The surface that the binder covered on the thiamine biosynthesis protein ThiS ran across exposed strands, where small hydrophobic side chains lay beside glutamates, and along the glycine-rich C-terminal tail. The binder, a 92-residue miniprotein, faced it with two helices.

Target sequence: MSNQINLQVNGETRNCLSPITLPKLLQQLGFNPRLVAVEYNGEILHNQFWTETQIKNGDRLEVVTIVGGG

Starting binder: SAERRRRLRRFAEYALKQTLRSVIEEARRDGLTAEEAADLFARRAAGVVQSFIDRAERRNPNPEPEIAMIREIGREVFTSLLEELEAFFRSQ

The two are predicted to dock like this:
């Protein structure tokens, strides 16, 4: 049975069902996982660790684009 | 605060370095000139800086001090990375 958890994403509360991988979470939040950088609970999280990172209730994500549209 | 600025700079540097790597890969693949690559990097870097600004505006009712900090950091980091891009082309 999946559990609903609450996250802070760029300072806003978001909900998702756990367990979830970071690339999937990013897609659900409206980001393209190939085009963003992530800081997870104050630490830069290199994309090679994204699928193994277990997202927990109360986690903080900071997400920014790395390939701007300009 | 100095600590907030350091964290912001660290994350911005990371994001813009990823942008630079993407530009270099594209330059190699598509045969871009140094000028074309620099222009591409400038446009993409502006979008990255805007992403930080948009984030600040969403989470802070008084975002102007943070936006000013973002623009200053973005200018400094971009200038440094642009030098790296130019050095890449000189080594080709």
């Amino acid at each position: 049975m999946s559990n609903q958890i609450n996250l802070q994403v760029n300072g806003e509360t978001r909900n998702c069902l756990s367990p979830i991988t970071l690339p999937k979470l990013l897609q659900q939040l409206g980001f393209n996982p190939r085009l963003v950088a992530v800081e997870y609970n104050g630490e830069i999280l290199h994309n090679q660790f994204w699928t193994e990172t277990q997202i927990k209730n109360g986690d903080r994500l900071e997400v920014v684009t790395i390939v701007g549209g300009g | 605060s100095a600590e907030r600025r350091r964290r912001l700079r660290r994350f911005a540097e990371y994001a813009l370095k990823q942008t630079l790597r993407s530009v270099i890969e594209e330059a190699r693949r598509d045969g871009l000139t140094a000028e074309e690559a620099a222009d591409l990097f400038a446009r993409r870097a502006a979008g990255v800086v805007q992403s930080f600004i948009d984030r600040a505006e969403r989470r802070n009712p008084n975002p102007e001090p943070e936006i000013a900090m973002i623009r200053e950091i973005g200018r400094e980091v971009f200038t440094s990375l642009l030098e790296e891009l130019e050095a890449f082309f000189r080594s080709q």

All structures and outcomes were computed rather than measured, with each effect resting on how a predicted interface scored. Each variant was built from and compared with the template, the best design up to that point.

## Variant 1: R58Y

Binder Arg58, on helix 2, only grazed target Asn10 and Glu12. With R58Y, predicted affinity was essentially unchanged. The tyrosine packed and hydrogen-bonded against Glu12, but this peripheral contact apparently added little, and the edit was not kept.

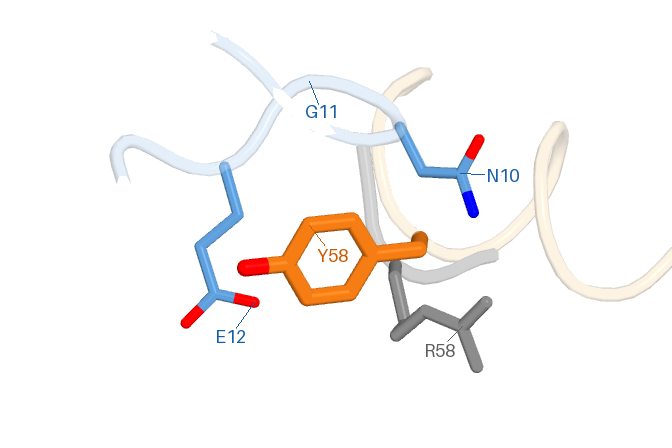
R58Y beside target Asn10, Gly11 and Glu12, with the old side chain in gray, the new one in orange and target residues in blue. Here and below, any dashes link polar atoms that lie close in one sampled model; the text counts only contacts that most of the models share.

## Variant 2: R21L/E26R/R44N

Binder Arg21 and Glu26, on helix 1, had no stable target contact, while Arg44, on helix 2, brushed target Val67 and Gly68. The variant scored above the template and replaced it. Asn44 packed against Val67, whereas Leu21 and Arg26 made no lasting contact. A shorter side chain may have suited the tail, but no edit could be credited individually.

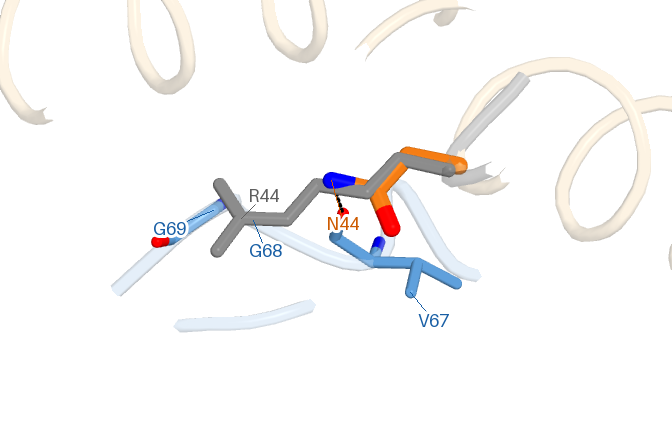
R44N with target Val67, Gly68 and Gly69.

## Variant 3: F11I/S22D/R29V

On binder helix 1, Phe11 lay across target Ala37, Val38, Glu39, Glu62 and Val64, while Ser22 and Arg29 had no regular partners. Predicted affinity fell sharply, and no reliable binding arrangement emerged. Losing the broad aromatic ring was a plausible cause, though the other edits may have contributed.

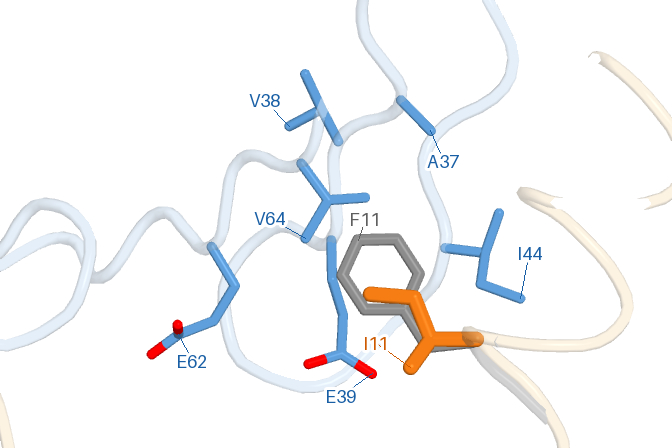
F11I, with the variant laid onto the earlier design's pose, near target Ala37, Glu39, Glu62 and Val64.

## Variant 4: Y14D

Binder Tyr14, on helix 1, packed against target Ala37, Ile44 and His46 and hydrogen-bonded to the histidine. Y14D scored far below the template. Aspartate reached only Ile44, which also lost its contact with binder Arg10. A short, charged group was probably poor cover for this partly hydrophobic patch.

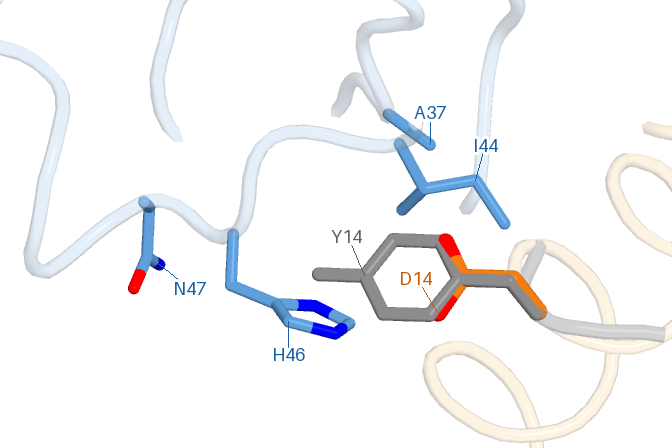
Y14D with target Ala37, Ile44, His46 and Asn47.

## Variant 5: Y14W

Y14W put a larger aromatic in place of the tyrosine that spanned target Ala37, Ile44 and His46. It was inferior by the score. Tryptophan retained the packing on Ile44 and His46 but lacked the Ala37 contact and the hydrogen bond, suggesting that a ring alone supplied only part of the fit.

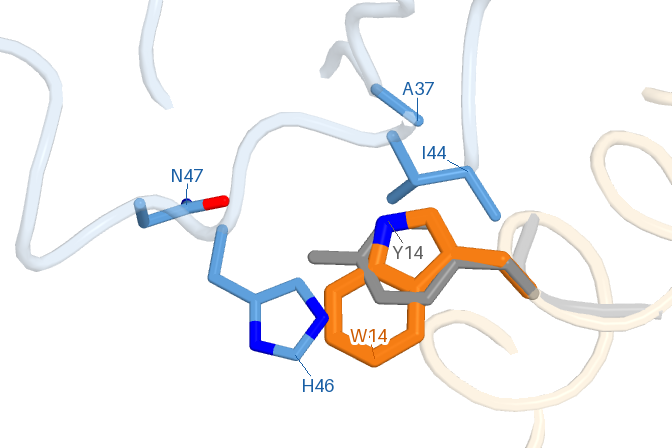
Y14W with target Ala37, Ile44, His46 and Asn47.

## Variant 6: Y14I

Y14I exchanged the same tyrosine, with its hydrogen bond to target His46, for a branched aliphatic residue. Predicted affinity fell steeply, and the binder could not be placed with confidence. Hydrophobicity alone seemed insufficient, and the series pointed to tyrosine's combination of a flat ring and a hydroxyl.

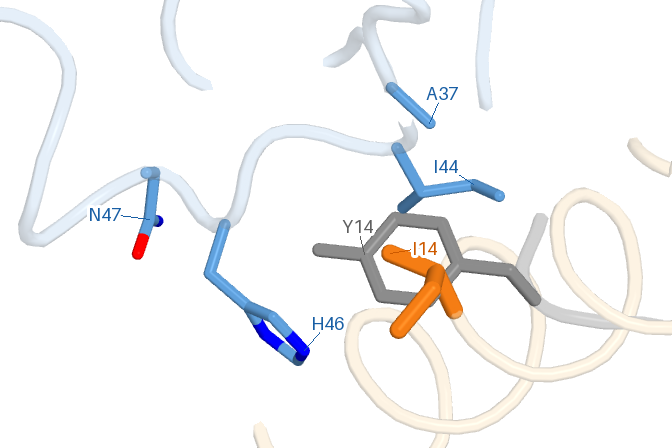
Y14I with target Ala37, Ile44, His46 and Asn47.

## Variant 7: F52I

Binder Phe52, on helix 2, rested on target Val64. F52I was greatly inferior by the score and gave no dependable model of the complex. Isoleucine may have lacked the reach to cover the valine.

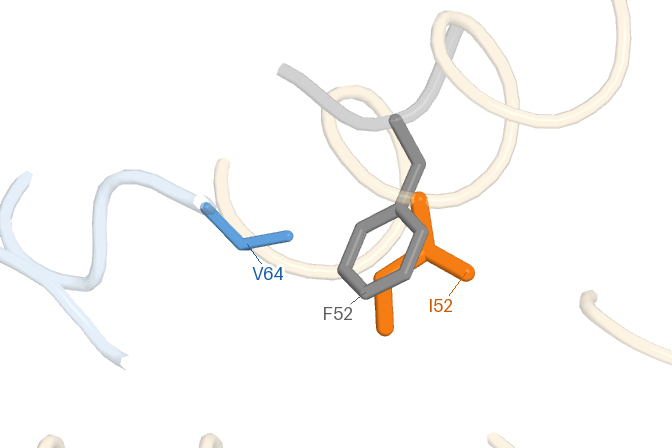
F52I beside target Val64.

## Variant 8: N44V

Binder Asn44 packed against Val67 in the target's tail. N44V scored well below the template. Valine still touched Val67, but binder Gln18 lost its packing on target Ile66. The contacts did not fully explain so large a drop, although valine's branching and lack of polarity may have suited the exposed tail backbone poorly.

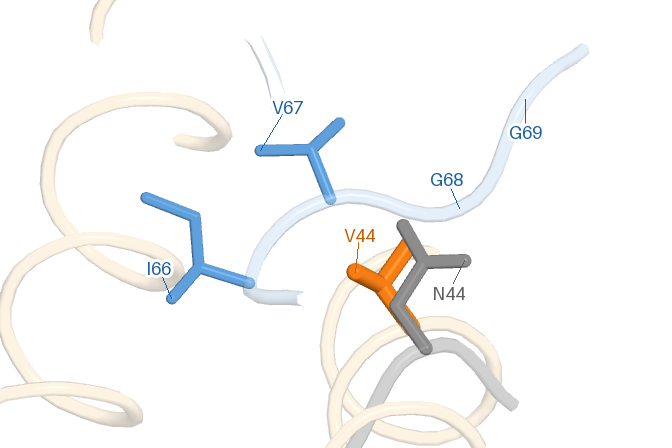
N44V with target Ile66, Val67, Gly68 and Gly69.

## Variant 9: F11L/R55Y/R58K

Binder Phe11 covered the strand patch around target Val64. On helix 2, Arg55 packed on target Asn10 and formed a salt bridge with Glu62, while Arg58 skimmed Asn10 and Glu12. Predicted affinity fell heavily, leaving the binder's position uncertain. The edits removed both an aromatic anchor and a charge pair, and either loss could have mattered.

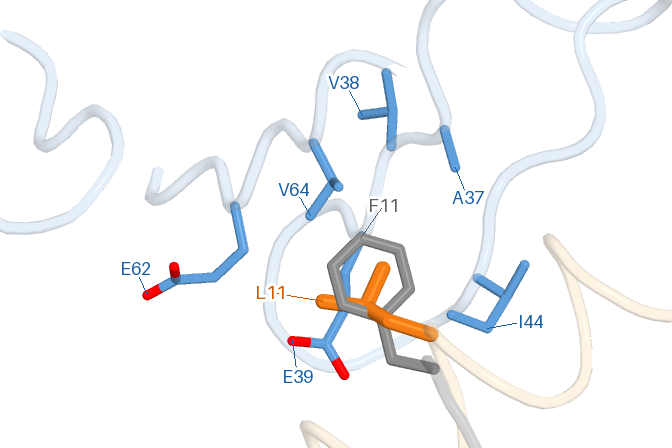
F11L with target Ala37, Val38, Glu39, Ile44, Glu62 and Val64.

## Variant 10: L40H

Binder Leu40, on helix 2, had no persistent contact with the target. L40H scored about level with the template and was not adopted. Histidine likewise found no partner, and the accompanying loss of binder Arg10's packing on target Ile44 appeared to cost little.

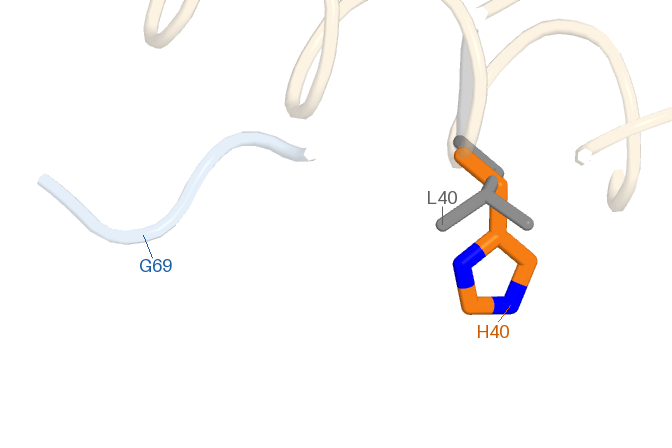
L40H near target Gly69.

## Variant 11: A15S

Binder Ala15, on helix 1, lightly touched target Ala37, Val64 and Ile66. A15S left predicted affinity about the same and was not retained. The similarly small serine kept those faint contacts. Binder Arg10 lost its packing on Ile44 and Tyr14 its hydrogen bond to His46, so that bond alone probably did not explain the preference for tyrosine.

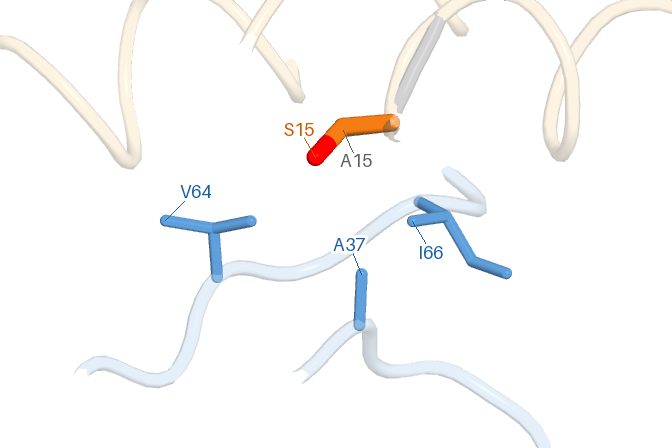
A15S with target Ala37, Val64 and Ile66.

## Variant 12: V48T

Binder Val48, on helix 2, packed against target Ile66. V48T was superior by the score and became the template. Threonine, similar in shape but bearing a hydroxyl, hydrogen-bonded to the backbone of target Val67. Binder Ser22 gained a bond to the Gly68 backbone, while Thr19 lost its bond to the Ile66 backbone and Arg10 its packing on Ile44. Satisfying the tail's exposed backbone likely outweighed these losses.

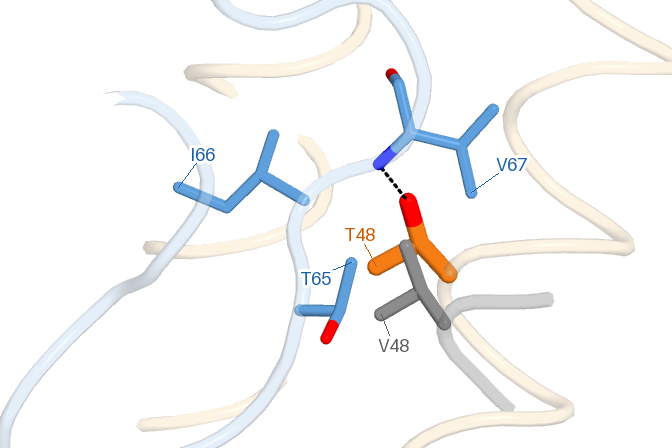
V48T with target Thr65, Ile66 and Val67.

## Variant 13: R10T/F11Y/N44D

Binder Arg10 grazed target Glu43 and Ile44, Phe11 covered the strand patch, and Asn44 lay against Val67. The variant scored far below the template.

Thr10 only brushed Ile44. Tyr11 kept the ring's packing and hydrogen-bonded to the backbone of target Ala37, Glu62 and Val64. Asp44 packed on Val67 and Gly68 and bonded to the backbone of Gly69 and Gly70. Binder Thr19 and Ser22 gained tail contacts, but Ser22 lost its Gly68 hydrogen bond and Arg7 its salt bridge to target Glu39. The added contacts did not account for the result. Burying a hydroxyl or making the binder more negative near an acidic surface may have been costly, but no edit was isolated.

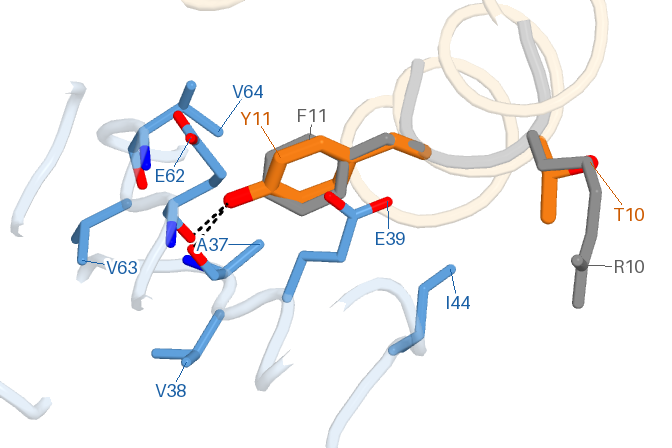
F11Y and R10T with target Ala37, Glu39, Ile44, Glu62 and Val64.

## Variant 14: S22G

Binder Ser22 hydrogen-bonded to the backbone of target Gly68. With S22G, predicted affinity rose, and the edit was carried forward. Glycine made only slight contact with Gly68 and Gly69, but binder Thr19 now packed on Val67 and bonded to its backbone, and Arg26 bonded to the Gly69 backbone. Removing the side chain probably let the tail settle along helix 1.

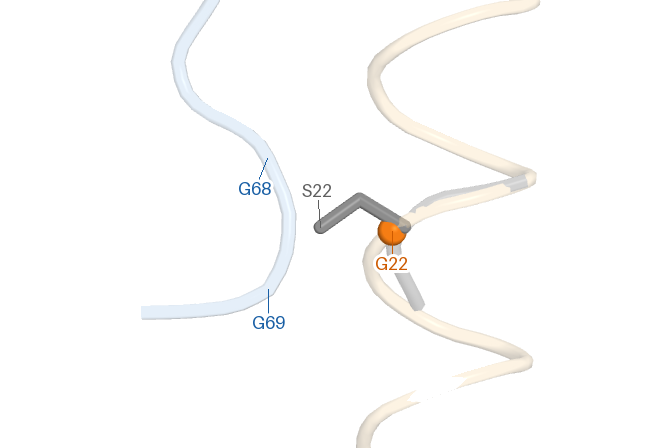
S22G beside target Gly68 and Gly69.

## Variant 15: F52I

F52I was tried on the updated template, where binder Phe52 still rested on target Val64. Predicted affinity again fell sharply. Isoleucine scarcely reached the valine, and binder Phe11 lost its packing on Val38 and Glu62, although Arg55 gained packing on Glu62. Phe52 thus seemed both to cover Val64 and to help seat the other phenylalanine.

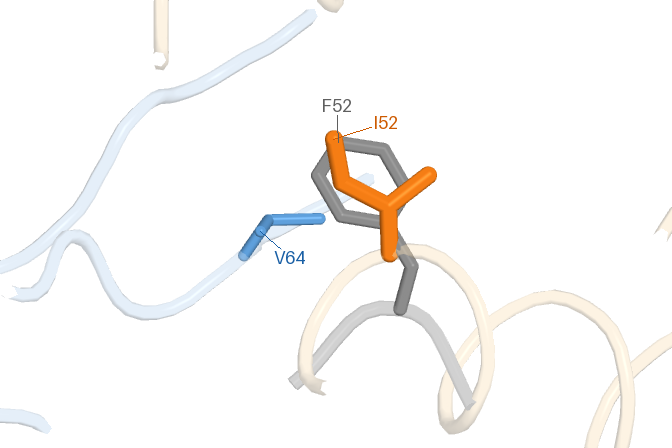
F52I next to target Val64.

## Variant 16: R59D

Binder Arg59, on helix 2, formed a salt bridge with target Glu62. R59D scored below the template. The aspartate put a negative charge close to the glutamate, presumably turning attraction into repulsion.

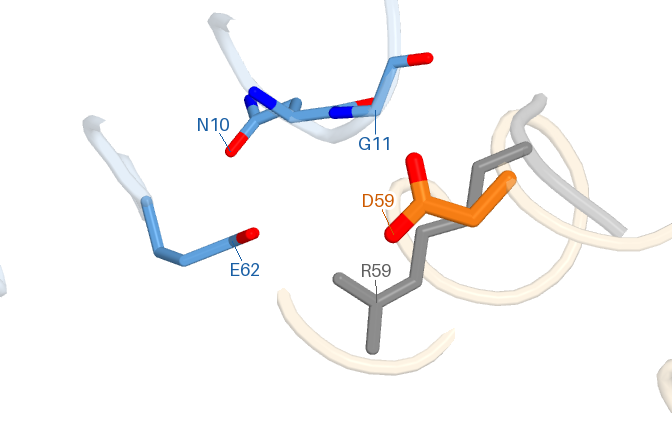
R59D with target Asn10, Gly11 and Glu62.

## Variant 17: L40K

In this template, binder Leu40 just brushed target Gly69. L40K was comparable by the score and was not kept. Lysine made the same marginal contact, consistent with a tolerant position at the edge of the interface.

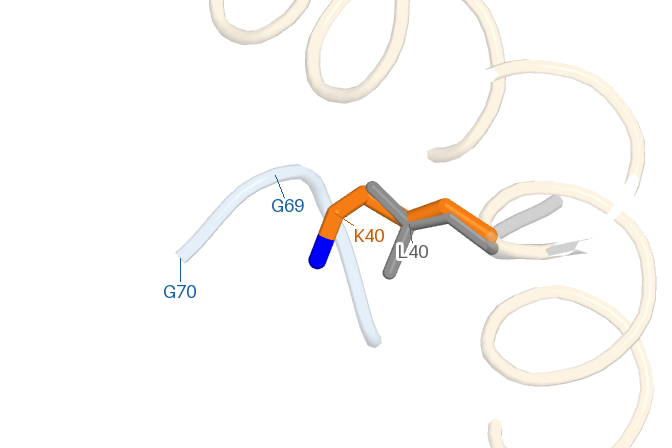
L40K near target Gly69 and Gly70.

## Variant 18: T48A

Binder Thr48 hydrogen-bonded to the backbone of target Val67. T48A was far inferior by the score. Alanine only grazed Thr65, binder Thr19 lost its bond and packing with Val67, and Arg26 no longer packed on Gly69. Lacking both threonine's hydroxyl and the bulk it shared with valine, alanine apparently left the tail poorly supported.

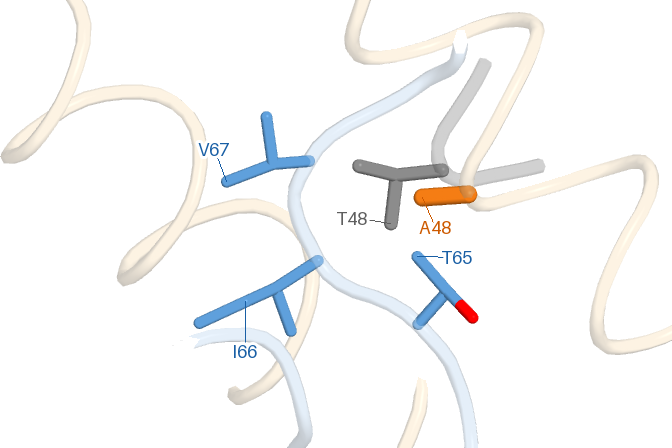
T48A with target Thr65, Ile66 and Val67.

## The final design

The best design overall was variant 14, which carried R21L/S22G/E26R/R44N/V48T. It scored far above the starting binder, and its interface was predicted with confidence.

Final binder: SAERRRRLRRFAEYALKQTLLGVIERARRDGLTAEEAADLFARNAAGTVQSFIDRAERRNPNPEPEIAMIREIGREVFTSLLEELEAFFRSQ

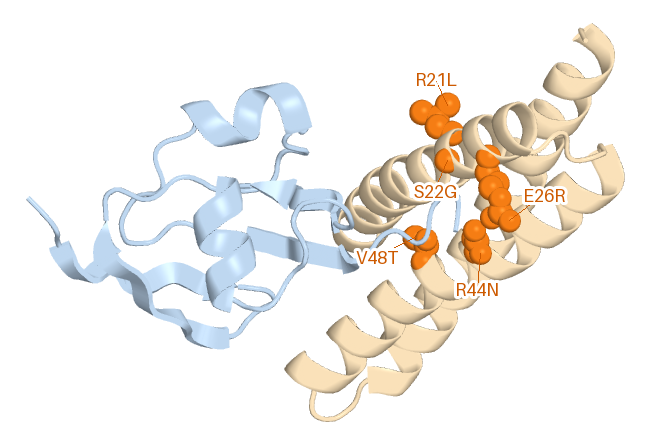
The final complex, with the target in pale blue, the binder in pale orange and the side chains that differ from the start as orange spheres.

On the target's strands, the predictions favored aromatic cover from the binder: Phe11 across the patch from Ala37 to Val64, Phe52 on Val64, and Tyr14 against Ala37, Ile44 and His46. They also favored positive charge beside target Glu62, supplied by binder Arg59 and Arg55, although only Arg59 was tested alone.

Along the tail, the predictions favored polar partners for the backbone and room for the chain to lie close. Binder Thr19 and Thr48 bonded to Val67, Asn44 to Gly68 and Arg26 to Gly69, with Gly22 apparently leaving space. Binder Ser51 and Gln18, never varied, engaged Thr65 and Ile66, respectively.

Binder positions 15, 40 and 58 tolerated the single edits tried. The predictions argued against replacing Tyr14, putting isoleucine at 52, valine at 44 or alanine at 48, and placing an acid near target Glu62. Every variant that altered Phe11 also scored poorly, though always alongside other edits.